# Tuning a minibinder against an anti-sigma factor antagonist

The target, an anti-sigma factor antagonist from Pseudonocardiaceae: MADEADPEQVMDLAVRRHGAARVVEVRGEVDMLTAPALRGRLREELGGAPQLVVVDLTGVTFLGSSGLAVLVAAAQQANDLGVRFRLVCTTRAVIRPLTATGLADVLDTCTTLEQALAGGTTTTPSG

The starting design, a 68-residue minibinder: PFLKLVDIAGRIEDDIEAHGHLTEEGKAEVRRQVEVVRREYAAAKGIPGDDEYFYRRTMRQILAALAQ

Predicted structure:
Amino acid sequence: MADEADPEQVMDLAVRRHGAARVVEVRGEVDMLTAPALRGRLREELGGAPQLVVVDLTGVTFLGSSGLAVLVAAAQQANDLGVRFRLVCTTRAVIRPLTATGLADVLDTCTTLEQALAGGTTTTPSG
Amino acid sequence: PFLKLVDIAGRIEDDIEAHGHLTEEGKAEVRRQVEVVRREYAAAKGIPGDDEYFYRRTMRQILAALAQ
């Protein structure tokens, strides 16, 4: 049995490229235990200075205060670097804590990945 | 009170990143902020169940960090 990779992780991250954007997909629970991994990955993706970083929170089942703190810090870093930074917020598990903290008014949120990606590239050419 | 929980979490994360653990100075600040948050939460009315779950789960993790 593998001892060191699975039992402690309740969150998974995947990064995909969509043109000039990076999409960071987050699945599972983002809490005090898992938020450092998210922080590290967002710093890495932002450090590459893409035109847009989208954090897709569709797969998140719990977004705690630590996750929100990471997202706020990432948004500030993105602003400092001239990188657009957007969140895809589709589920109650994500929307409620953003609303309750007032951060939905501070962070750039979208309800679909398509919406998040469209704003970053400013154009969607035919064909 | 919920935004203060985010501030507390950020403080804890900063200590862990810089030092590998929540420092004694960090614990003292977190304890002060937790007391403020508890008073604000106790004074709040009509908190939805989802928000209550967020609060209670977050507070449990913060208190566990203080106990380390």
């Amino acid at each position: 049995m593998a001892d060191e990779a699975d039992p402690e992780q309740v969150m998974d991250l995947a990064v995909r490229r969509h043109g000039a954007a990076r999409v960071v997909e987050v699945r599972g629970e983002v809490d005090m235990l898992t938020a450092p991994a998210l922080r590290g990955r967002l710093r890495e993706e932002l450090g590459g200075a893409p035109q847009l970083v989208v954090v897709d929170l569709t797969g998140v089942t719990f977004l705690g205060s630590s996750g929100l703190a990471v997202l706020v810090a990432a948004a500030q870093q993105a602003n400092d670097l001239g990188v657009r930074f957007r969140l895809v917020c589709t589920t109650r598990a994500v929307i409620r804590p953003l609303t309750a903290t007032g951060l939905a008014d501070v962070l750039d949120t979208c309800t679909t990945l398509e919406q998040a990606l469209a704003g970053g590239t400013t154009t969607t050419p035919s064909g | 009170p919920f935004l203060k929980l985010v501030d507390i979490a950020g403080r804890i994360e900063d200590d862990i990143e810089a030092h590998g653990h929540l420092t004694e100075e960090g614990k003292a600040e977190v304890r002060r902020q937790v007391e403020v948050v508890r008073r604000e939460y106790a004074a709040a009315k009509g908190i939805p169940g989802d928000d209550e779950y967020f609060y209670r789960r977050t507070m449990r993790q913060i208190l566990a960090a203080l106990a380390q």

The site centres on target Gly64, Ser65 and Ser66, beside a hydrophobic patch that includes Leu68, Ala69, Pro97 and Leu103. Its rim has an acidic side (Glu29 and Asp31, near Phe62) and two basic ones (Arg39 with Arg43, and Arg92 with Arg96). The binder covers it with helices 1 and 3.

All structures and binding effects here come from prediction, not measurement. Each variant is built from, and compared with, the best design so far, called the working design.

## E13Q and G26V

The E13Q, G26V variant is predicted to bind the target better. In helix 1, Glu13 forms a salt bridge with target Arg39, whereas neutral Gln13 hydrogen-bonds to the backbone of target Ser66. Binder position 26, in helix 2, makes no lasting contact, so position 13 is the likelier contributor, though neither mutation is tested alone. Both enter the working design.

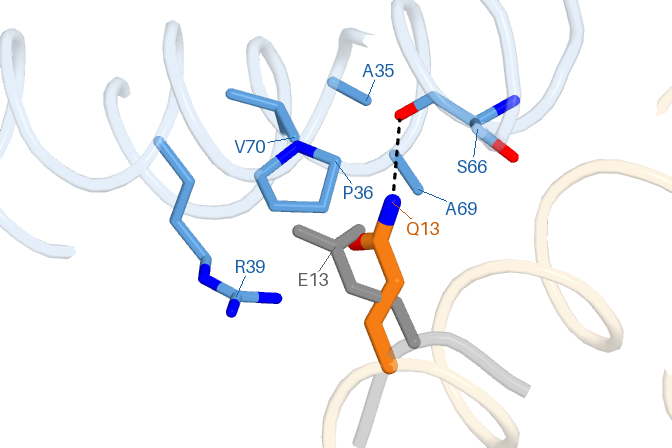
E13Q near target Arg39 and Ser66, with the old side chain gray, the new one orange and target residues blue. Throughout, dashed lines are the polar contacts of just the one model drawn; the text follows the consensus of the predictions, so the two can differ.

## L5Y and R57Y

Against the working design, L5Y with R57Y sharply lowers predicted affinity. Binder Leu5 only grazes target Ser65, but Arg57, in helix 3, pairs with target Glu29 and Asp31 and rests against Phe62. No reliable bound structure emerges, plausibly because tyrosine cannot supply that positive charge.

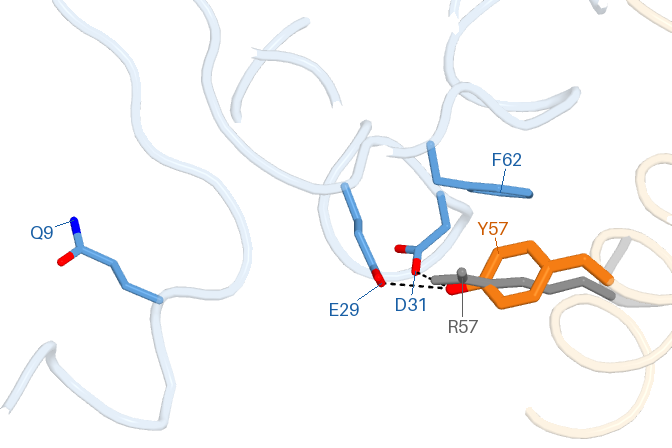
R57Y beside target Glu29, Asp31 and Phe62.

## L3F, E17R and R57E

With L3F, E17R and R57E in place, the binder is expected to fall far short of the working design. Its Phe3 keeps the contact with target Leu103, so the charge reversals look more costly. Arg17 loses a salt bridge to target Arg43 and sits near the similarly charged Arg39, while Glu57 gives up both bridges to the target's acids.

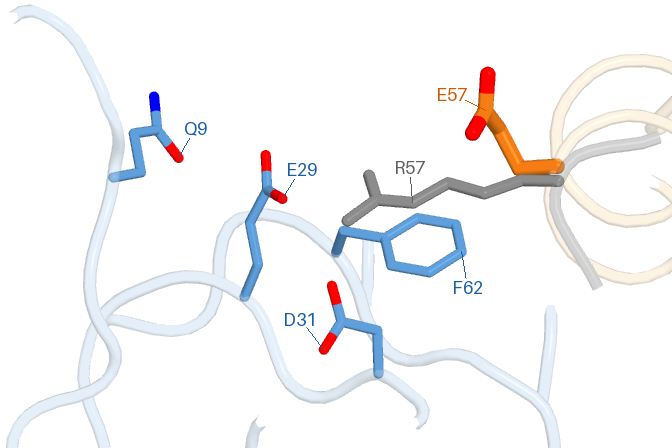
R57E beside target Glu29, Asp31 and Phe62.

## V6Y and Q13K

With V6Y and Q13K, the modelled association deteriorates severely. Binder Val6 fits among target Ser65, Leu68, Ala69 and Leu103, where tyrosine may be too large, and Lys13 could bring positive charge near target Arg39. Without a dependable model of the complex, both ideas remain guesses.

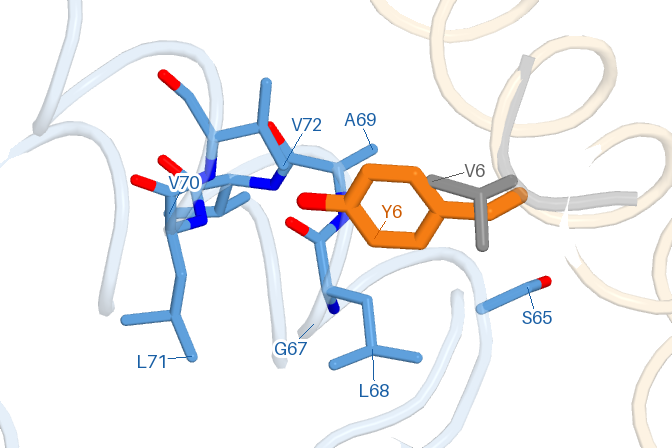
V6Y overlaid on the working design's pose, near target Ser65, Leu68 and Ala69.

## F2L, R11L and R60E

The F2L, R11L, R60E form is predicted to grip the target far less tightly. Binder Phe2 lies against target Ala100 and Thr101, which the smaller leucine hardly reaches. Binder positions 11 and 60 have no persistent contacts, but replacing two arginines shifts the overall charge and may also matter.

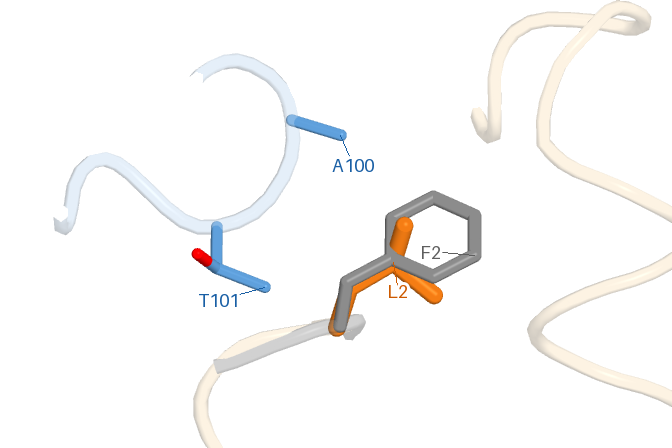
F2L beside target Ala100 and Thr101.

## V6M and D50W

Where V6M and D50W are made, computed affinity drops steeply. Met6 keeps target Leu68 and Ala69 but loses Ser65 and Leu103. Trp50 trades a salt bridge with target Arg92 for packing against Ala93, Arg96 and Pro97. Binder Phe2 and Leu3 also lose contacts, suggesting that added bulk unseats helix 1.

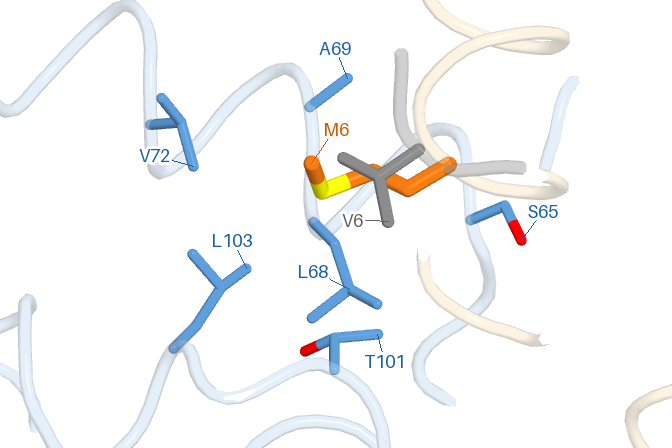
V6M among target Ser65, Leu68, Ala69 and Leu103.

## I12T, D51S and Q61K

The I12T, D51S, Q61K variant is predicted to bind far worse. In the working design, Ile12 brushes target Met32, Asp51 pairs with target Arg96, and Gln61 hydrogen-bonds to target Asp31 and the Met32 backbone. Disrupting these polar links may explain the result, but the variant cannot be placed with confidence.

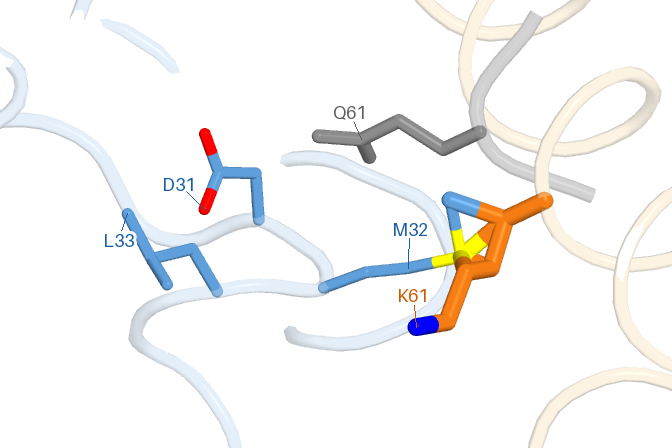
Q61K beside target Asp31, Met32 and Leu33.

## Q13G and F54V

Relative to the working design, Q13G with F54V greatly reduces predicted affinity. Glycine removes the side chain that bonds to target Ser66. Binder Phe54 spans target Phe62, Gly64, Ser65, Leu68 and Pro97, a surface probably too broad for valine. The new binding arrangement is uncertain.

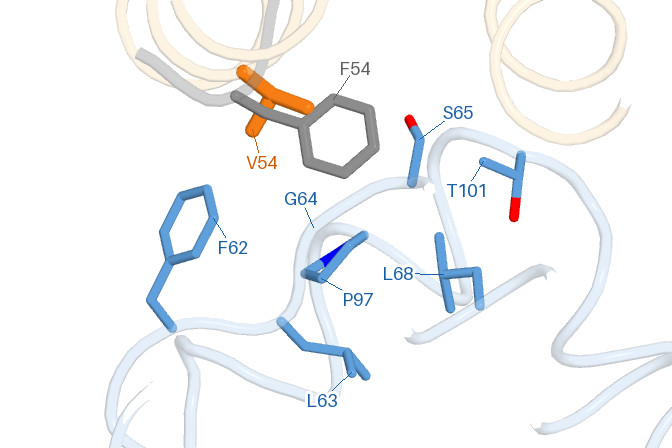
F54V among target Phe62, Gly64, Ser65, Leu68 and Pro97.

## Q13G and A67N

With Q13G and A67N in place, the binder roughly matches the working design in predicted binding. Gly13 loses the bond to target Ser66, while binder Thr58 gains one to target Ser65 and Phe54 reaches target Thr101. Binder position 67 stays off the interface. Since glycine is tolerated here, F54V probably caused the previous loss. Neither mutation is kept.

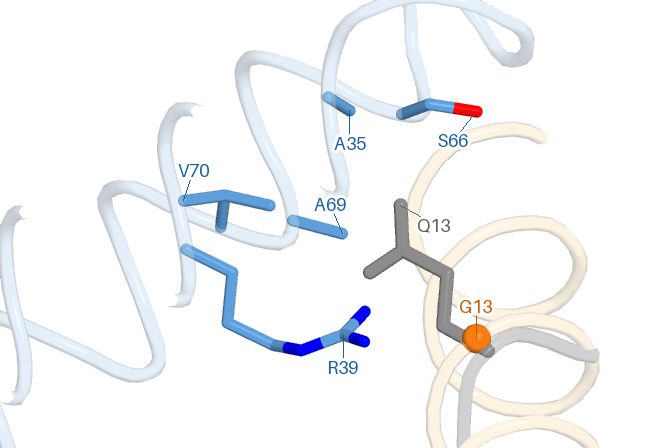
Q13G near target Arg39 and Ser66.

## D50N, D51E and R57D

With D50N, D51E and R57D, the computed association weakens drastically. The three original side chains form salt bridges, and no trustworthy pose remains once they change. Asn50 lacks the charge that suits target Arg92, and Asp57 would likely repel target Glu29 and Asp31.

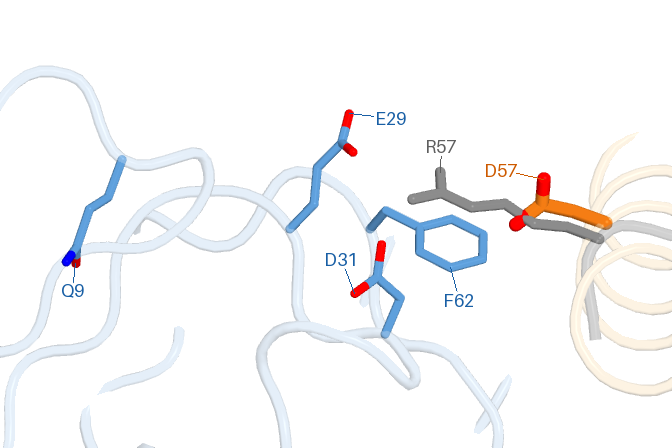
R57D beside target Glu29, Asp31 and Phe62.

## I12W, D50A and Q61Y

The I12W, D50A, Q61Y form is expected to hold the target much more loosely. Binder positions 12 and 61 both border target Met32, where two large rings may crowd each other, and Ala50 cannot pair with target Arg92. The model is too uncertain to confirm either effect.

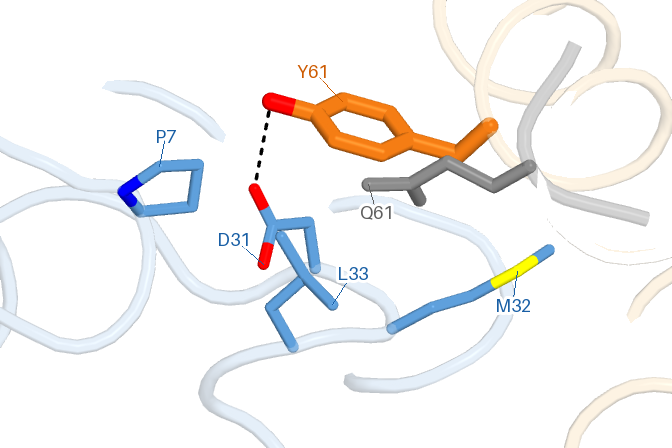
Q61Y beside target Asp31, Met32 and Leu33.

## Q61I and I62M

Where Q61I and I62M are made, predicted affinity plunges. Binder Ile62 only skims target Met32, whereas Gln61 makes hydrogen bonds to target Asp31 and Met32 that an isoleucine side chain cannot. Their loss is the likelier cause, although no clear pose is available.

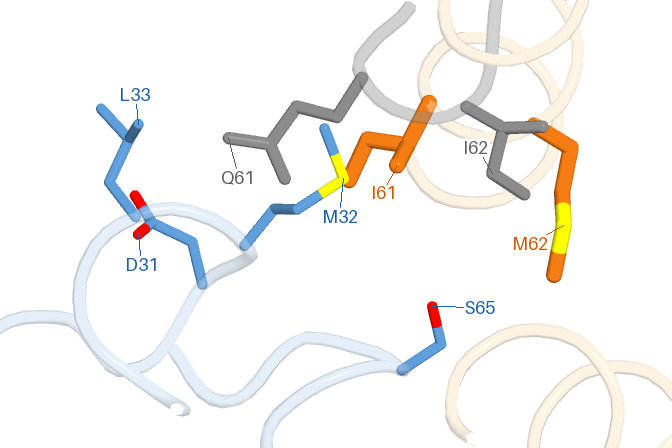
Q61I and I62M near target Asp31, Met32 and Ser65.

## E17R, D50A and R57A

For the E17R, D50A, R57A variant, modelled binding is far worse. The mutations remove the partners of target Arg43, Arg92, Glu29 and Asp31. The binder finds no convincing placement, consistent with a need for matching charges around the rim.

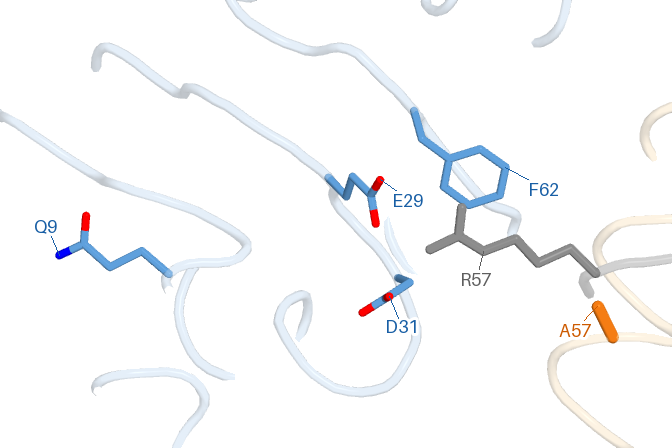
R57A beside target Glu29, Asp31 and Phe62.

## Q33R, K45P and T58N

With the working design as the baseline, Q33R, K45P and T58N raise predicted affinity. Thr58, in helix 3, hardly reaches target Ser65. Asn58 nestles against target Gly64 and Ser65 and hydrogen-bonds to both the serine's backbone and its side chain, while binder Phe54 adds a contact with target Thr101.

Arg33 in the binder's helix 2 and Pro45 in a loop make no lasting target contact. The longer reach of the asparagine amide is therefore the simplest explanation, though effects on the binder's fold cannot be excluded. All three mutations join the working design.

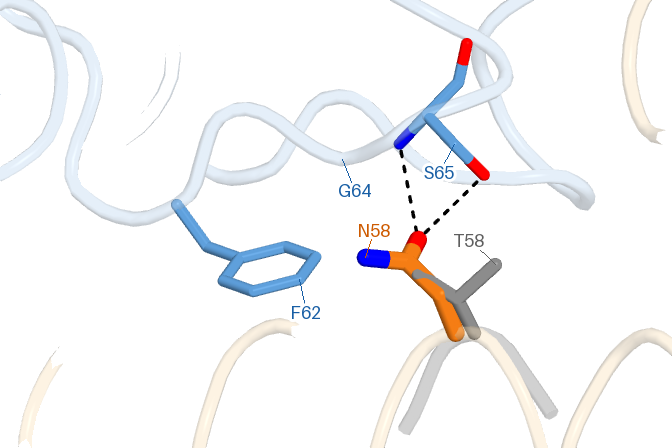
T58N beside target Phe62, Gly64 and Ser65.

## L3K, D51E and Y53L

With L3K, D51E and Y53L in place, the binder is predicted to underperform the working design. Lys3 still touches target Leu103, but Leu53 loses the ring's contact with target Phe62. Glu51 lies against target Ala100, leaving target Arg96 to binder Asp50, and Arg57 loses its bridge to target Asp31. Keeping a charge does not guarantee keeping its partner.

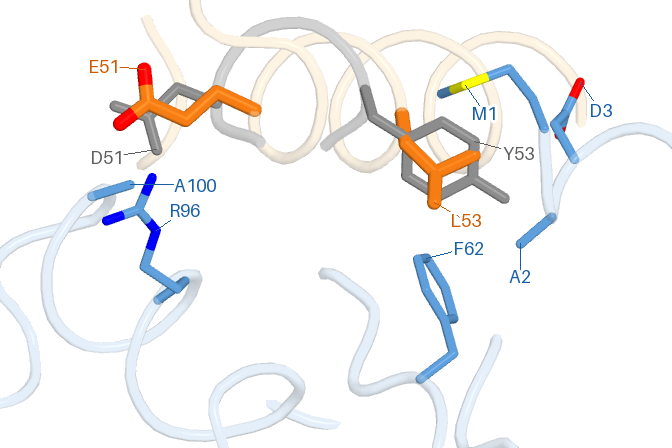
D51E and Y53L near target Phe62, Arg96 and Ala100.

## F54E and R57I

With F54E and R57I, the modelled association deteriorates sharply. Glu54 makes only glancing contacts in place of the ring's broad packing, probably because a charge suits this largely nonpolar surface poorly. Ile57 still touches target Phe62 but forms no salt bridges.

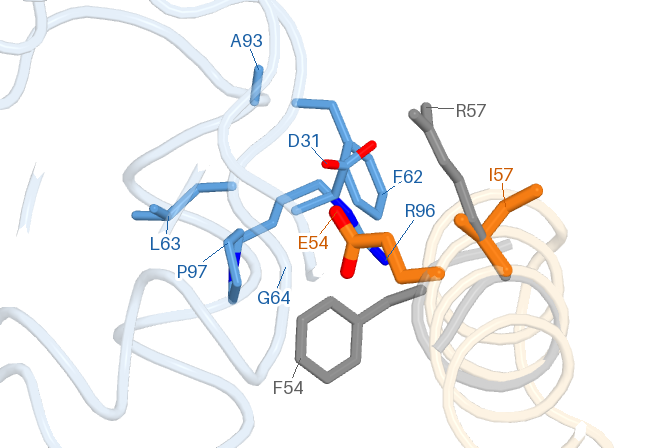
F54E and R57I near target Asp31, Phe62 and Pro97.

## Q13M and F54D

The Q13M, F54D form is predicted to grip far less tightly. Met13 lies against target Ala35, Arg39, Ser66 and Val70, but Asp54 reaches only target Phe62, and binder Phe2, Leu3 and Val6 all shed contacts. The extra packing apparently cannot make up for the missing ring.

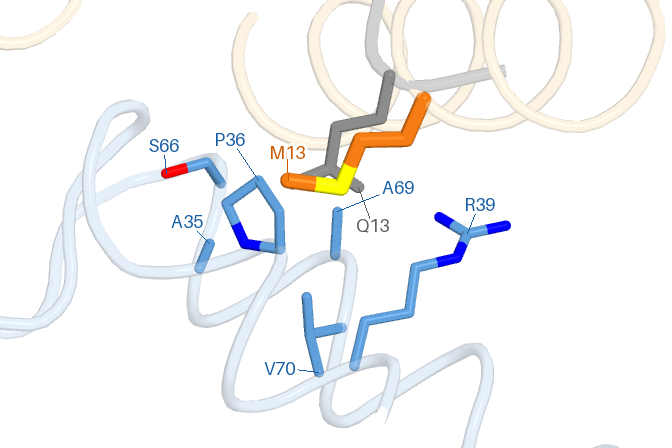
Q13M among target Ala35, Arg39, Ser66 and Val70.

## R57L and A65P

Where R57L and A65P are made, computed affinity falls steeply. Leu57 keeps target Phe62 but loses both salt bridges, and binder Gln61 loses its bond to target Asp31. Pro65 gives up a faint contact with target Met32 and may also distort the binder's helix 3.

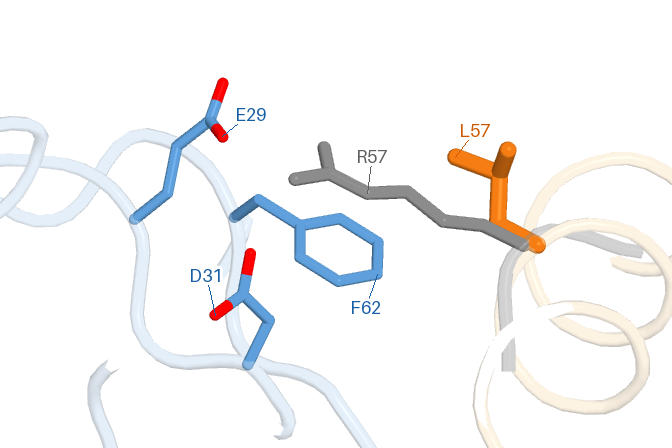
R57L beside target Glu29, Asp31 and Phe62.

## What this target wants from a binder

The best design carries E13Q, G26V, Q33R, K45P and T58N, and is predicted to bind far better than the starting design: PFLKLVDIAGRIQDDIEAHGHLTEEVKAEVRRRVEVVRREYAAAPGIPGDDEYFYRRNMRQILAALAQ

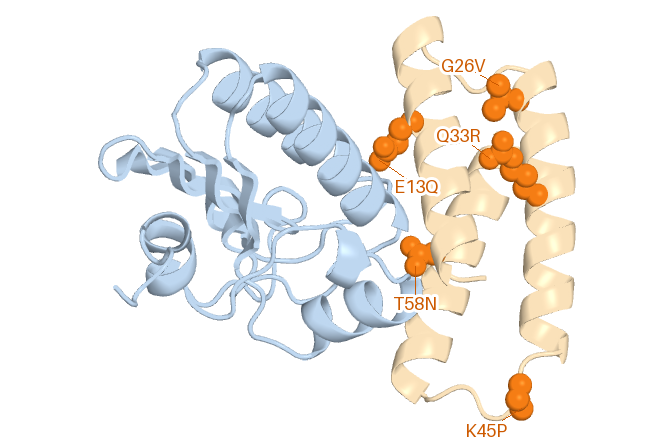
The final complex, with the target pale blue, the binder pale orange and the mutated side chains as orange spheres.

The predictions favor a hydrophobic centre, with binder Phe54 over target Leu68 and Pro97, a compact Val6 beside it, and Phe2, Leu3 and Tyr53 at the edges. They also favor neutral amides on the binder: Asn58 for target Ser65, and Gln61 for target Asp31 and Met32. Gln13 suits target Ser66, though its hydrogen bond appears dispensable.

At the rim, the preferred design sets Arg57 against the target's acids, and Glu17, Asp50 and Asp51 against its arginines. Because the mutations come in groups, individual roles are inferred, but every variant that replaces Phe54, Arg57 or Gln61 is predicted to bind far worse. The models argue against changing those three, adding bulk at position 6, or removing or reversing these rim charges.